User: The target is a GIY-YIG domain-containing protein from Bacilli.

Target sequence: MIAMNPLIREKLLLLPELPGCYLMEDLSGNVISVGKAKRLKRRVHSYFTGMHHPKTAKLVSEISNFTFIVTSSNVDALILEMHLIKRYRPKFNRLLKDDISSHPD

Starting antibody Fv: VH: EVQLVESGGGLVQPGGSLRLSCAASGFKFSFYKMNWVRQAPGKGLEWVSYINQSGNIIYYADSVKGRFTISRDNAKNSLYLQMNSLRAEDTAVYYCARGGLNMIGIGNDKLFAYWGQGTLVTVSS VL: DIVMTQSPLSLPVTPGEPASISCRSSQSFNKGGRRIDPDWYLQKPGQSPQLLIYLSPFRVSGVPDRFSGSGSGTDFTLKISRVEAEDVGVYYCMQDNLPKTFGQGTRLEIK

Predicted structure:
């Protein structure tokens, strides 16, 4: 179980069950992972609960903040995710690309 | 509603010091990265400084490095800019800003970029 | 620092006609290999700047679809398909890597 800092706990309460993208940040402020979700609340909460595959657990251990962007559709979320990955080139998107299918919405 | 209100501007002589404040309301201030941006009279926008949510990551424009210090007090919902060794070229309206992707907070466009109304700093002998 | 160069600096336009503002960056990526996709701001007379386009080409909610951002590499464009009186102001492109930098601004005016 990963200890959750108070900032993340409070921000998790604001997440809607709507499509969009989320950006995970490390302590240094780098965007280390970008993802999309059909339901932002369920998807982002899942990072901070339960057991994870070792590569995902490594990501979770480095998260100190996150941001999310609601989109009007799942298609828009997919498009935005592609742009955000190209923009930030997140460390864990490169390292976890084969594991993306293990976290379905 | 989101509000950012800058204060502390005024007339100061070259070499002097001034402390700007930005009072935030209508949102969870501690969730957001913050910036100072300035605009000299009749001129364009110039980014000045950035501070992350916890205040442990800070950046400055080269033009102000070593003279200006950004800080925040999350308990008071306030952002600060301590300006020392002021020069004539520092004369500008100073904006407190929440915005951009490095400045994106939580949620939709209501959580995107918001700028205060600015406070004028005049450095003149 | 990444220099952002806008052209034109002054843009008089007849209402109803298109407008195009160019922004060119001095490099495609910063030291961290991050792609430069500029944000676009509008500063209306007497107002604080407002964000129109982020991560080119994304519009902020509520921004009319006559505004569009495009470009890649070092060359980026903001287009307004049909200029209206409310579009008057100074447009800035901004690259959001640290240290952040703005273009010089393009003053859009109605003829």
């Amino acid at each position: 179980m990963i200890a959750m800092n108070p900032l993340i706990r409070e921000k998790l309460l604001l997440l809607p069950e709507l499509p969009g993208c989320y950006l995970m940040e490390d302590l240094s402020g780098n965007v280390i992972s970008v993802g999309k979700a059909k339901r932002l609340k369920r998807r982002v909460h899942s990072y901070f609960t339960g057991m994870h595959h070792p590569k995902t657990a490594k990501l979770v251990s480095e998260i100190s903040n996150f941001t999310f962007i609601v989109t009007s559709s799942n298609v828009d979320a997919l498009i935005l995710e592609m742009h955000l990955i190209k923009r930030y080139r997140p460390k864990f998107n490169r390292l976890l690309k084969d594991d993306i299918s293990s976290h379905p919405d | 509603e989101v509000q950012l209100v800058e204060s502390g501007g005024g007339l100061v002589q070259p070499g002097g010091s001034l402390r700007l404040s930005c009072a935030a309301s209508g949102f969870k201030f501690s969730f957001y990265k913050m910036n100072w941006v300035r605009q000299a009279p009749g001129k364009g926008l110039e980014w000045v400084s950035y501070i992350n949510q916890s205040g442990n990551i800070i950046y400055y424009a080269d033009s102000v490095k070593g003279r200006f210090t950004i800080s925040r007090d999350n308990a008071k919902n306030s952002l600060y800019l301590q300006m020392n060794s002021l020069r004539a070229e520092d004369t500008a309206v100073y904006y407190c800003a929440r915005g951009g992707l490095n400045m994106i907070g939580i949620g939709n466009d209501k959580l995107f970029a918001y700028w205060g109304q600015g406070t004028l700093v005049t450095v003149s002998s | 620092d990444i220099v952002m160069t806008q052209s034109p600096l002054s843009l008089p336009v007849t209402p109803g006609e298109p407008a195009s503002i160019s922004c060119r960056s001095s490099q495609s990526f910063n030291k961290g290999g991050r792609r430069i996709d500029p944000d676009w701001y509008l500063q209306k007379p007497g107002q604080s700047p407002q964000l129109l386009i982020y991560l080119s080409p994304f519009r902020v909610s509520g921004v009319p679809d006559r505004f569009s951002g495009s470009g890649s590499g070092t060359d980026f464009t903001l287009k307004i398909s049909r200029v209206e009186a409310e579009d008057v102001g100074v447009y800035y492109c901004m690259q959001d890597n640290l240290p952040k930098t703005f273009g010089q601004g393009t003053r859009l005016e109605i003829k």

Model: Every structure here is modelled, so read each effect on binding as a prediction rather than a measurement.

User: With H: and L: marking the binder's heavy and light chains, each numbered sequentially, does L:L55H cost us any binding?

Model: Yes, binding is predicted to fall. L:L55, in CDR-L2, rests against target R87, whereas the histidine variant has no reliable bound pose. Leucine probably suits the arginine's hydrocarbon stem better than a polar ring does. The starting design remains the baseline.

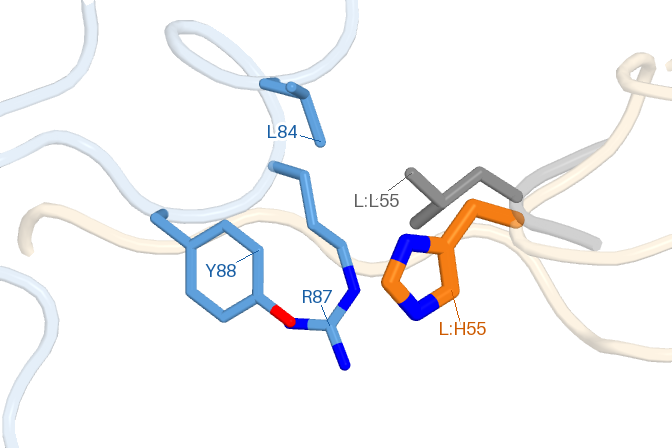
L:L55H overlaid on the baseline pose near target L84, R87 and Y88, with the old side chain gray, the new one orange and target residues blue. Only one of the repeated predictions is pictured each time, with dashes for its possible hydrogen bonds; only those that persist from model to model count as bonds in the text.

User: Is H:F31R/L:P57Y expected to enhance or reduce affinity?

Model: It is expected to reduce it. H:F31 in CDR-H1 lies against target L7, E10, K11 and L14, and L:P57 in CDR-L2 meets target H83. The variant cannot be placed with confidence, and this trial cannot separate the two changes. Neither is kept.

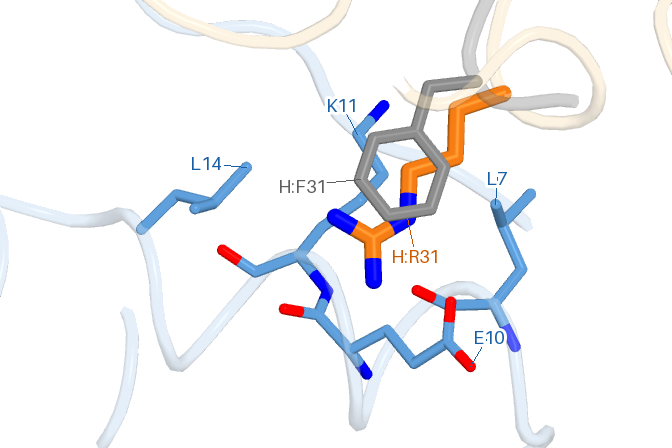
H:F31R overlaid on the baseline pose beside target L7, E10, K11 and L14.

User: Say whether H:G105H/L:G33D raises binding.

Model: It doesn't; predicted binding drops. H:G105 in CDR-H3 only grazes target T67 and F68, as L:G33 in CDR-L1 does target R89. These faint contacts explain little, and the variant's pose is uncertain. One loop or both may need glycine's small size or flexibility. The baseline stands.

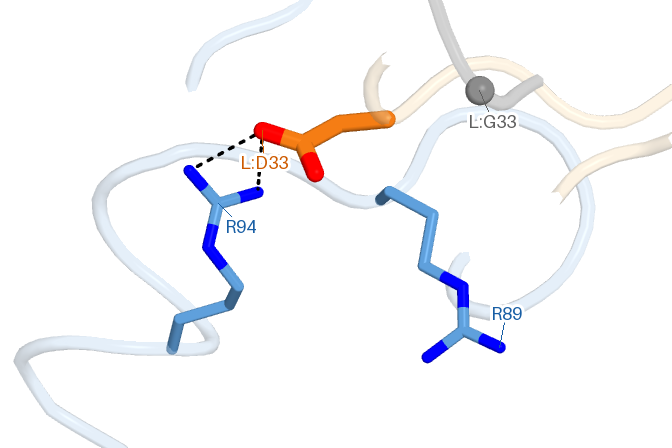
L:G33D with target R89 and R94.

User: State whether L:S56V/L:F58G is favourable or unfavourable for binding.

Model: Unfavourable, by prediction. In CDR-L2, L:S56 brushes target H83, while L:F58 covers I79, L80 and H83 on a target helix. No dependable pose emerges for the variant. Losing the ring over that largely hydrophobic patch is a plausible cause, though the valine may contribute. Both changes are dropped.

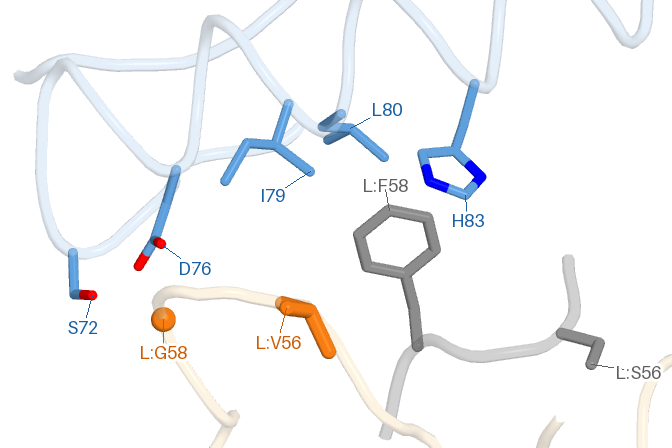
L:S56V/L:F58G overlaid on the baseline pose near target I79, L80 and H83.

User: Is binding preserved in the L:R34G variant?

Model: Preserved and greatly improved, the prediction says. L:R34 in CDR-L1 leans on target Y88 but holds its positive charge near target R87. Glycine only skims target K86, R87 and R89, and L:N30 gains a hydrogen bond to the backbone of target R87. Relief from repulsion, perhaps with a freer loop, seems to outweigh the lost packing. This becomes the baseline.

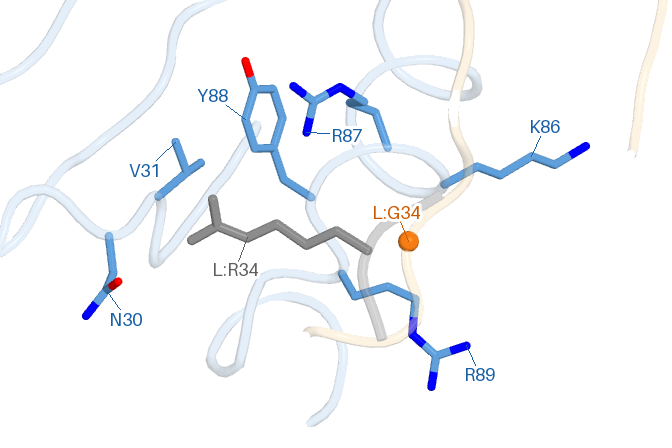
L:R34G with target K86, R87, Y88 and R89.

User: I'm worried H:F31R alone might wreck binding. Should I be?

Model: Yes, binding is predicted to worsen sharply. The phenylalanine sits against target L7, E10, K11 and L14, and with arginine there is no convincing complex. The two leucines and the stems of the charged residues probably form a greasy seat that suits a ring better than a charge. H:F31 stays.

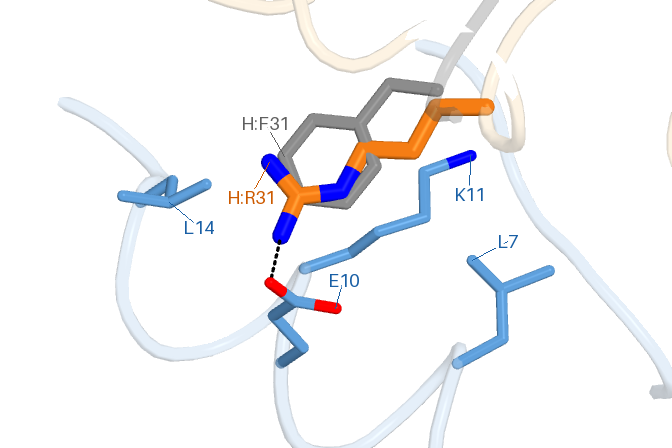
H:F31R with target L7, E10, K11 and L14.

User: Does H:G105Y/L:L55I cost us anything?

Model: Yes, a great deal of predicted binding. In the baseline, H:G105 lightly touches target V70, and L:L55 nestles against target L84 and R87. The variant's placement is unreliable. Tyrosine may crowd CDR-H3, or isoleucine's branching near the backbone may spoil the fit in CDR-L2. Neither change carries forward.

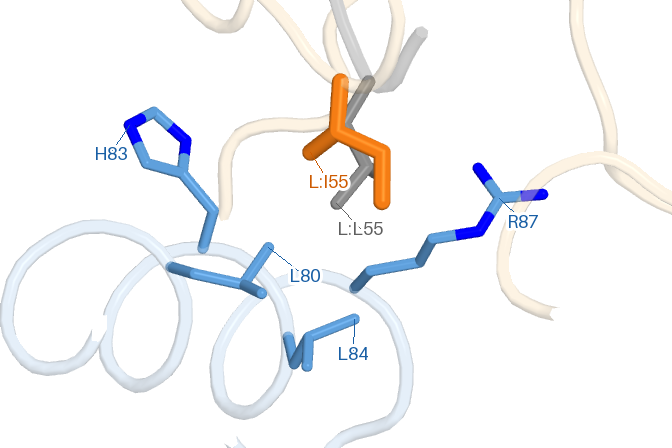
L:L55I with target L80, H83, L84 and R87.

User: Is H:F31S/L:G34Q expected to be affinity-enhancing or affinity-reducing?

Model: Expected to be strongly reducing. No trustworthy pose remains. Serine is probably too small and polar to replace H:F31 against target L7, E10, K11 and L14, while glutamine adds bulk where L:G34 skirts target K86, R87 and R89. Either could be responsible, and the baseline is unchanged.

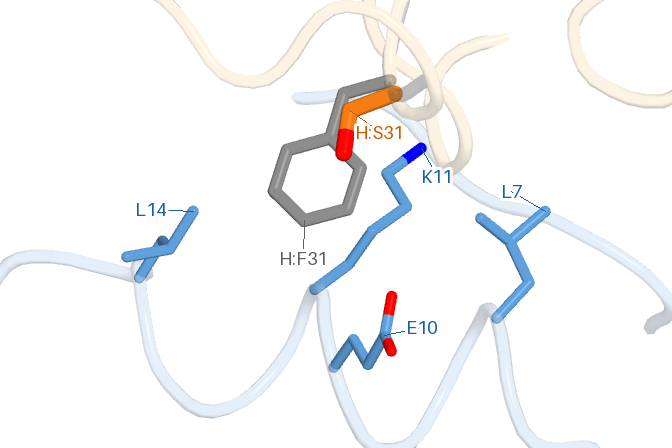
H:F31S overlaid on the baseline pose beside target L7, E10, K11 and L14.

User: Say whether L:G34H/L:R35K raises binding.

Model: It doesn't; modelled binding is far lower. L:G34 makes only glancing contact, while L:R35 lies against target K86 and shares a backbone hydrogen bond with it, despite their like charges. The variant's contacts are too uncertain to read. Lysine keeps the positive charge, and histidine may disturb a loop shape that glycine allows, but neither is tested alone. Both are discarded.

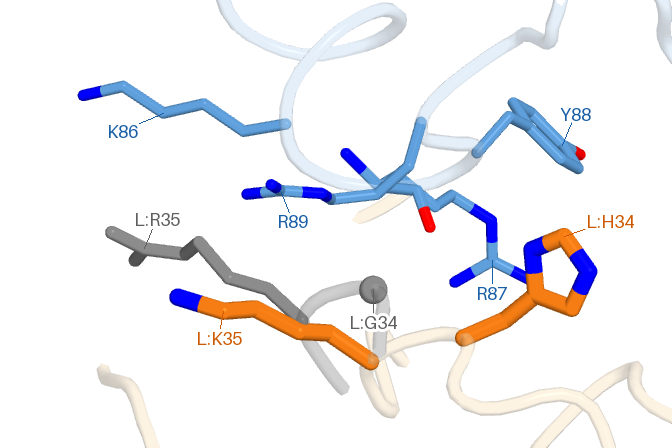
L:G34H/L:R35K with target K86, R87, Y88 and R89.

User: State whether L:F58E is favourable or unfavourable.

Model: Highly unfavourable in the prediction. The ring that covers target I79, L80 and H83 is gone, and the binder no longer settles into a clear pose. Burying a carboxylate against isoleucine and leucine is probably costly. Together with the trial containing L:F58G, this suggests the patch needs a large hydrophobic partner. L:F58 stays.

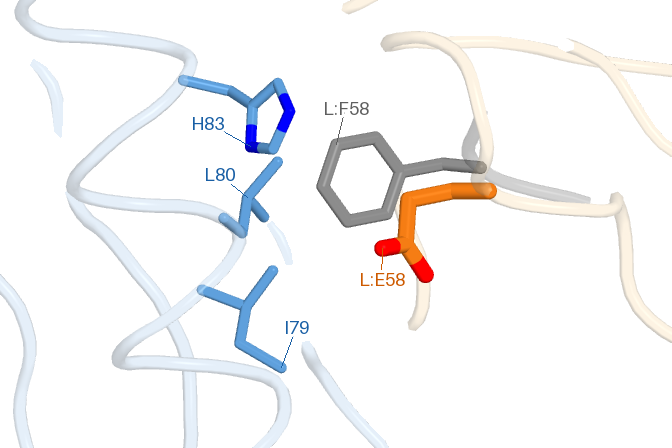
L:F58E overlaid on the baseline pose beside target I79, L80 and H83.

User: Is binding preserved with L:D37S/L:P57L?

Model: Preserved and improved, as computed. L:D37 in CDR-L1 has no consistent target contact, whereas serine just reaches target R87. L:L57 rests on target H83, as the proline does. Elsewhere, H:I104 gains contact with target F68, H:L101 loses contact with target I69, and the charge of L:R35 is no longer close to target K86. The interface may shift subtly, but the contacts don't show which change helps. Both enter the baseline.

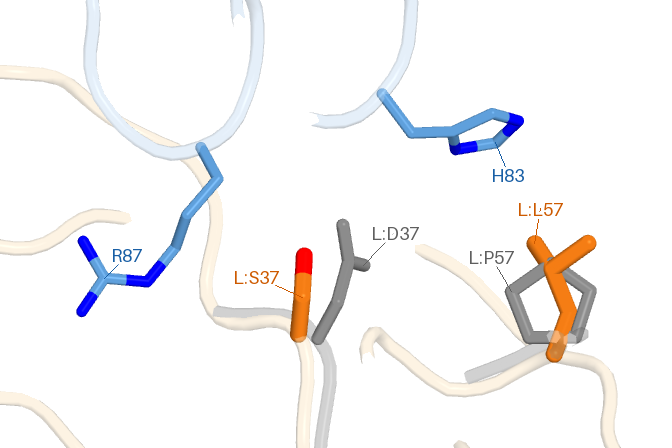
L:D37S/L:P57L with target H83 and R87.

User: Should I worry that H:Q53E/L:R35E might wreck binding?

Model: No, it is predicted to enhance it greatly. H:Q53 in CDR-H2 hardly reaches target N65. Glutamate there hydrogen-bonds to that residue, forms a salt bridge with target K11 and lies against target L7, although it also approaches the negative target E25.

L:E35 keeps the arginine's packing and backbone hydrogen bond with target K86, and its charge may better suit this basic stretch. The H:K28 salt bridge to target E10 and the L:N97 hydrogen bond to target R87 are lost. The gain belongs to the pair, and both join the baseline.

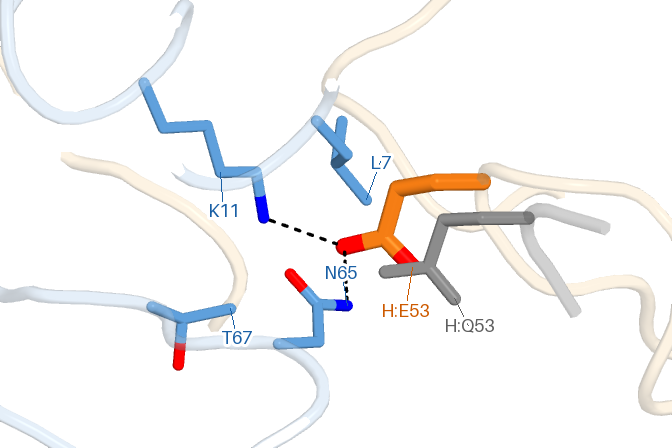
H:Q53E with target L7, K11, N65 and T67.

User: Does H:S30V/H:I104W cost us any binding?

Model: No cost; predicted binding stays about level. H:S30 in CDR-H1 grazes target L7, and valine grazes target L7 and E10. In CDR-H3, H:I104 sits on target I69, while tryptophan meets target P16 and F68 instead. The extra bulk seems to trade one contact for another, so the baseline stays.

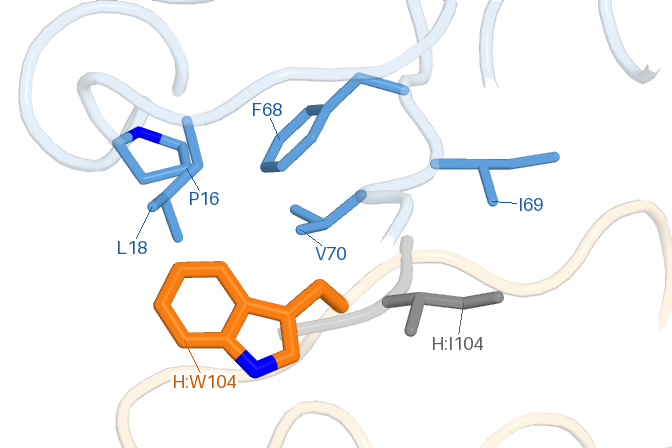
H:I104W with target P16, F68 and I69.

User: Is H:E53Y expected to enhance or reduce affinity?

Model: It is expected to reduce it. Tyrosine hydrogen-bonds to target E25 and lies against target E25 and N65, removing the like-charge pairing. But it gives up glutamate's salt bridge to target K11, hydrogen bond to target N65 and contact with target L7. The contacts of H:K28, H:L101 and L:N97 with target E10, I69 and R87, respectively, return without making up the difference. That suggests glutamate's interactions are worth more, and H:E53 stays.

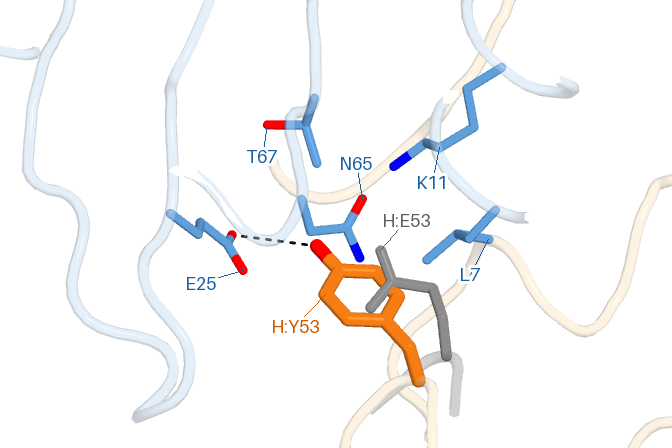
H:E53Y with target L7, K11, E25 and N65.

User: Which design is best overall, and what does this target want?

Model: The best carries H:Q53E/L:R34G/L:R35E/L:D37S/L:P57L. Its predicted binding is far better than the starting design's, and its interface is modelled with confidence.

Final sequence: VH: EVQLVESGGGLVQPGGSLRLSCAASGFKFSFYKMNWVRQAPGKGLEWVSYINESGNIIYYADSVKGRFTISRDNAKNSLYLQMNSLRAEDTAVYYCARGGLNMIGIGNDKLFAYWGQGTLVTVSS VL: DIVMTQSPLSLPVTPGEPASISCRSSQSFNKGGGEISPDWYLQKPGQSPQLLIYLSLFRVSGVPDRFSGSGSGTDFTLKISRVEAEDVGVYYCMQDNLPKTFGQGTRLEIK

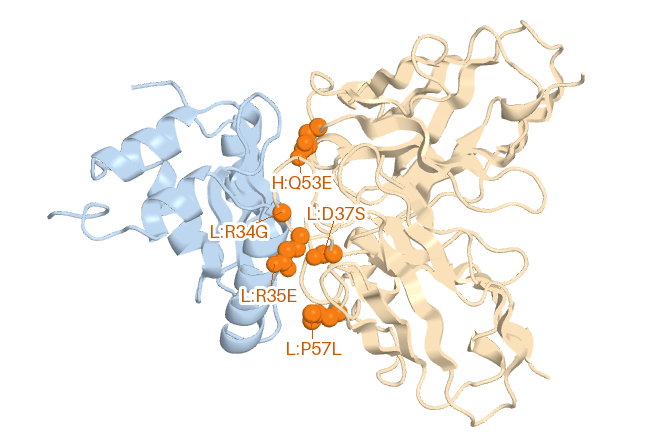
The final complex, with the target pale blue, the binder pale orange and side chains that differ from the start as orange spheres.

The predictions favour two aromatic anchors: H:F31 against target L7, E10, K11 and L14, and L:F58 against target I79, L80 and H83. Aliphatic side chains support them, with L:L55 on target L84 and R87, L:L57 on target H83, H:I57 on target S28 and H:I104 on target I69.

They also favour matched charges, with H:K33 pairing with target E25 and H:E53 reaching target K11 and N65. Beside target K86 and R87, they prefer a less positive CDR-L1, with a tiny L:G34 and with L:N30 and L:E35 hydrogen-bonding to the target backbone.

They argue against arginine in place of H:F31 or L:G34, glutamate in place of L:F58, histidine in place of L:L55 and tyrosine in place of H:E53. Shrinking either anchor or enlarging H:G105 also looks risky, though that evidence comes only from paired changes.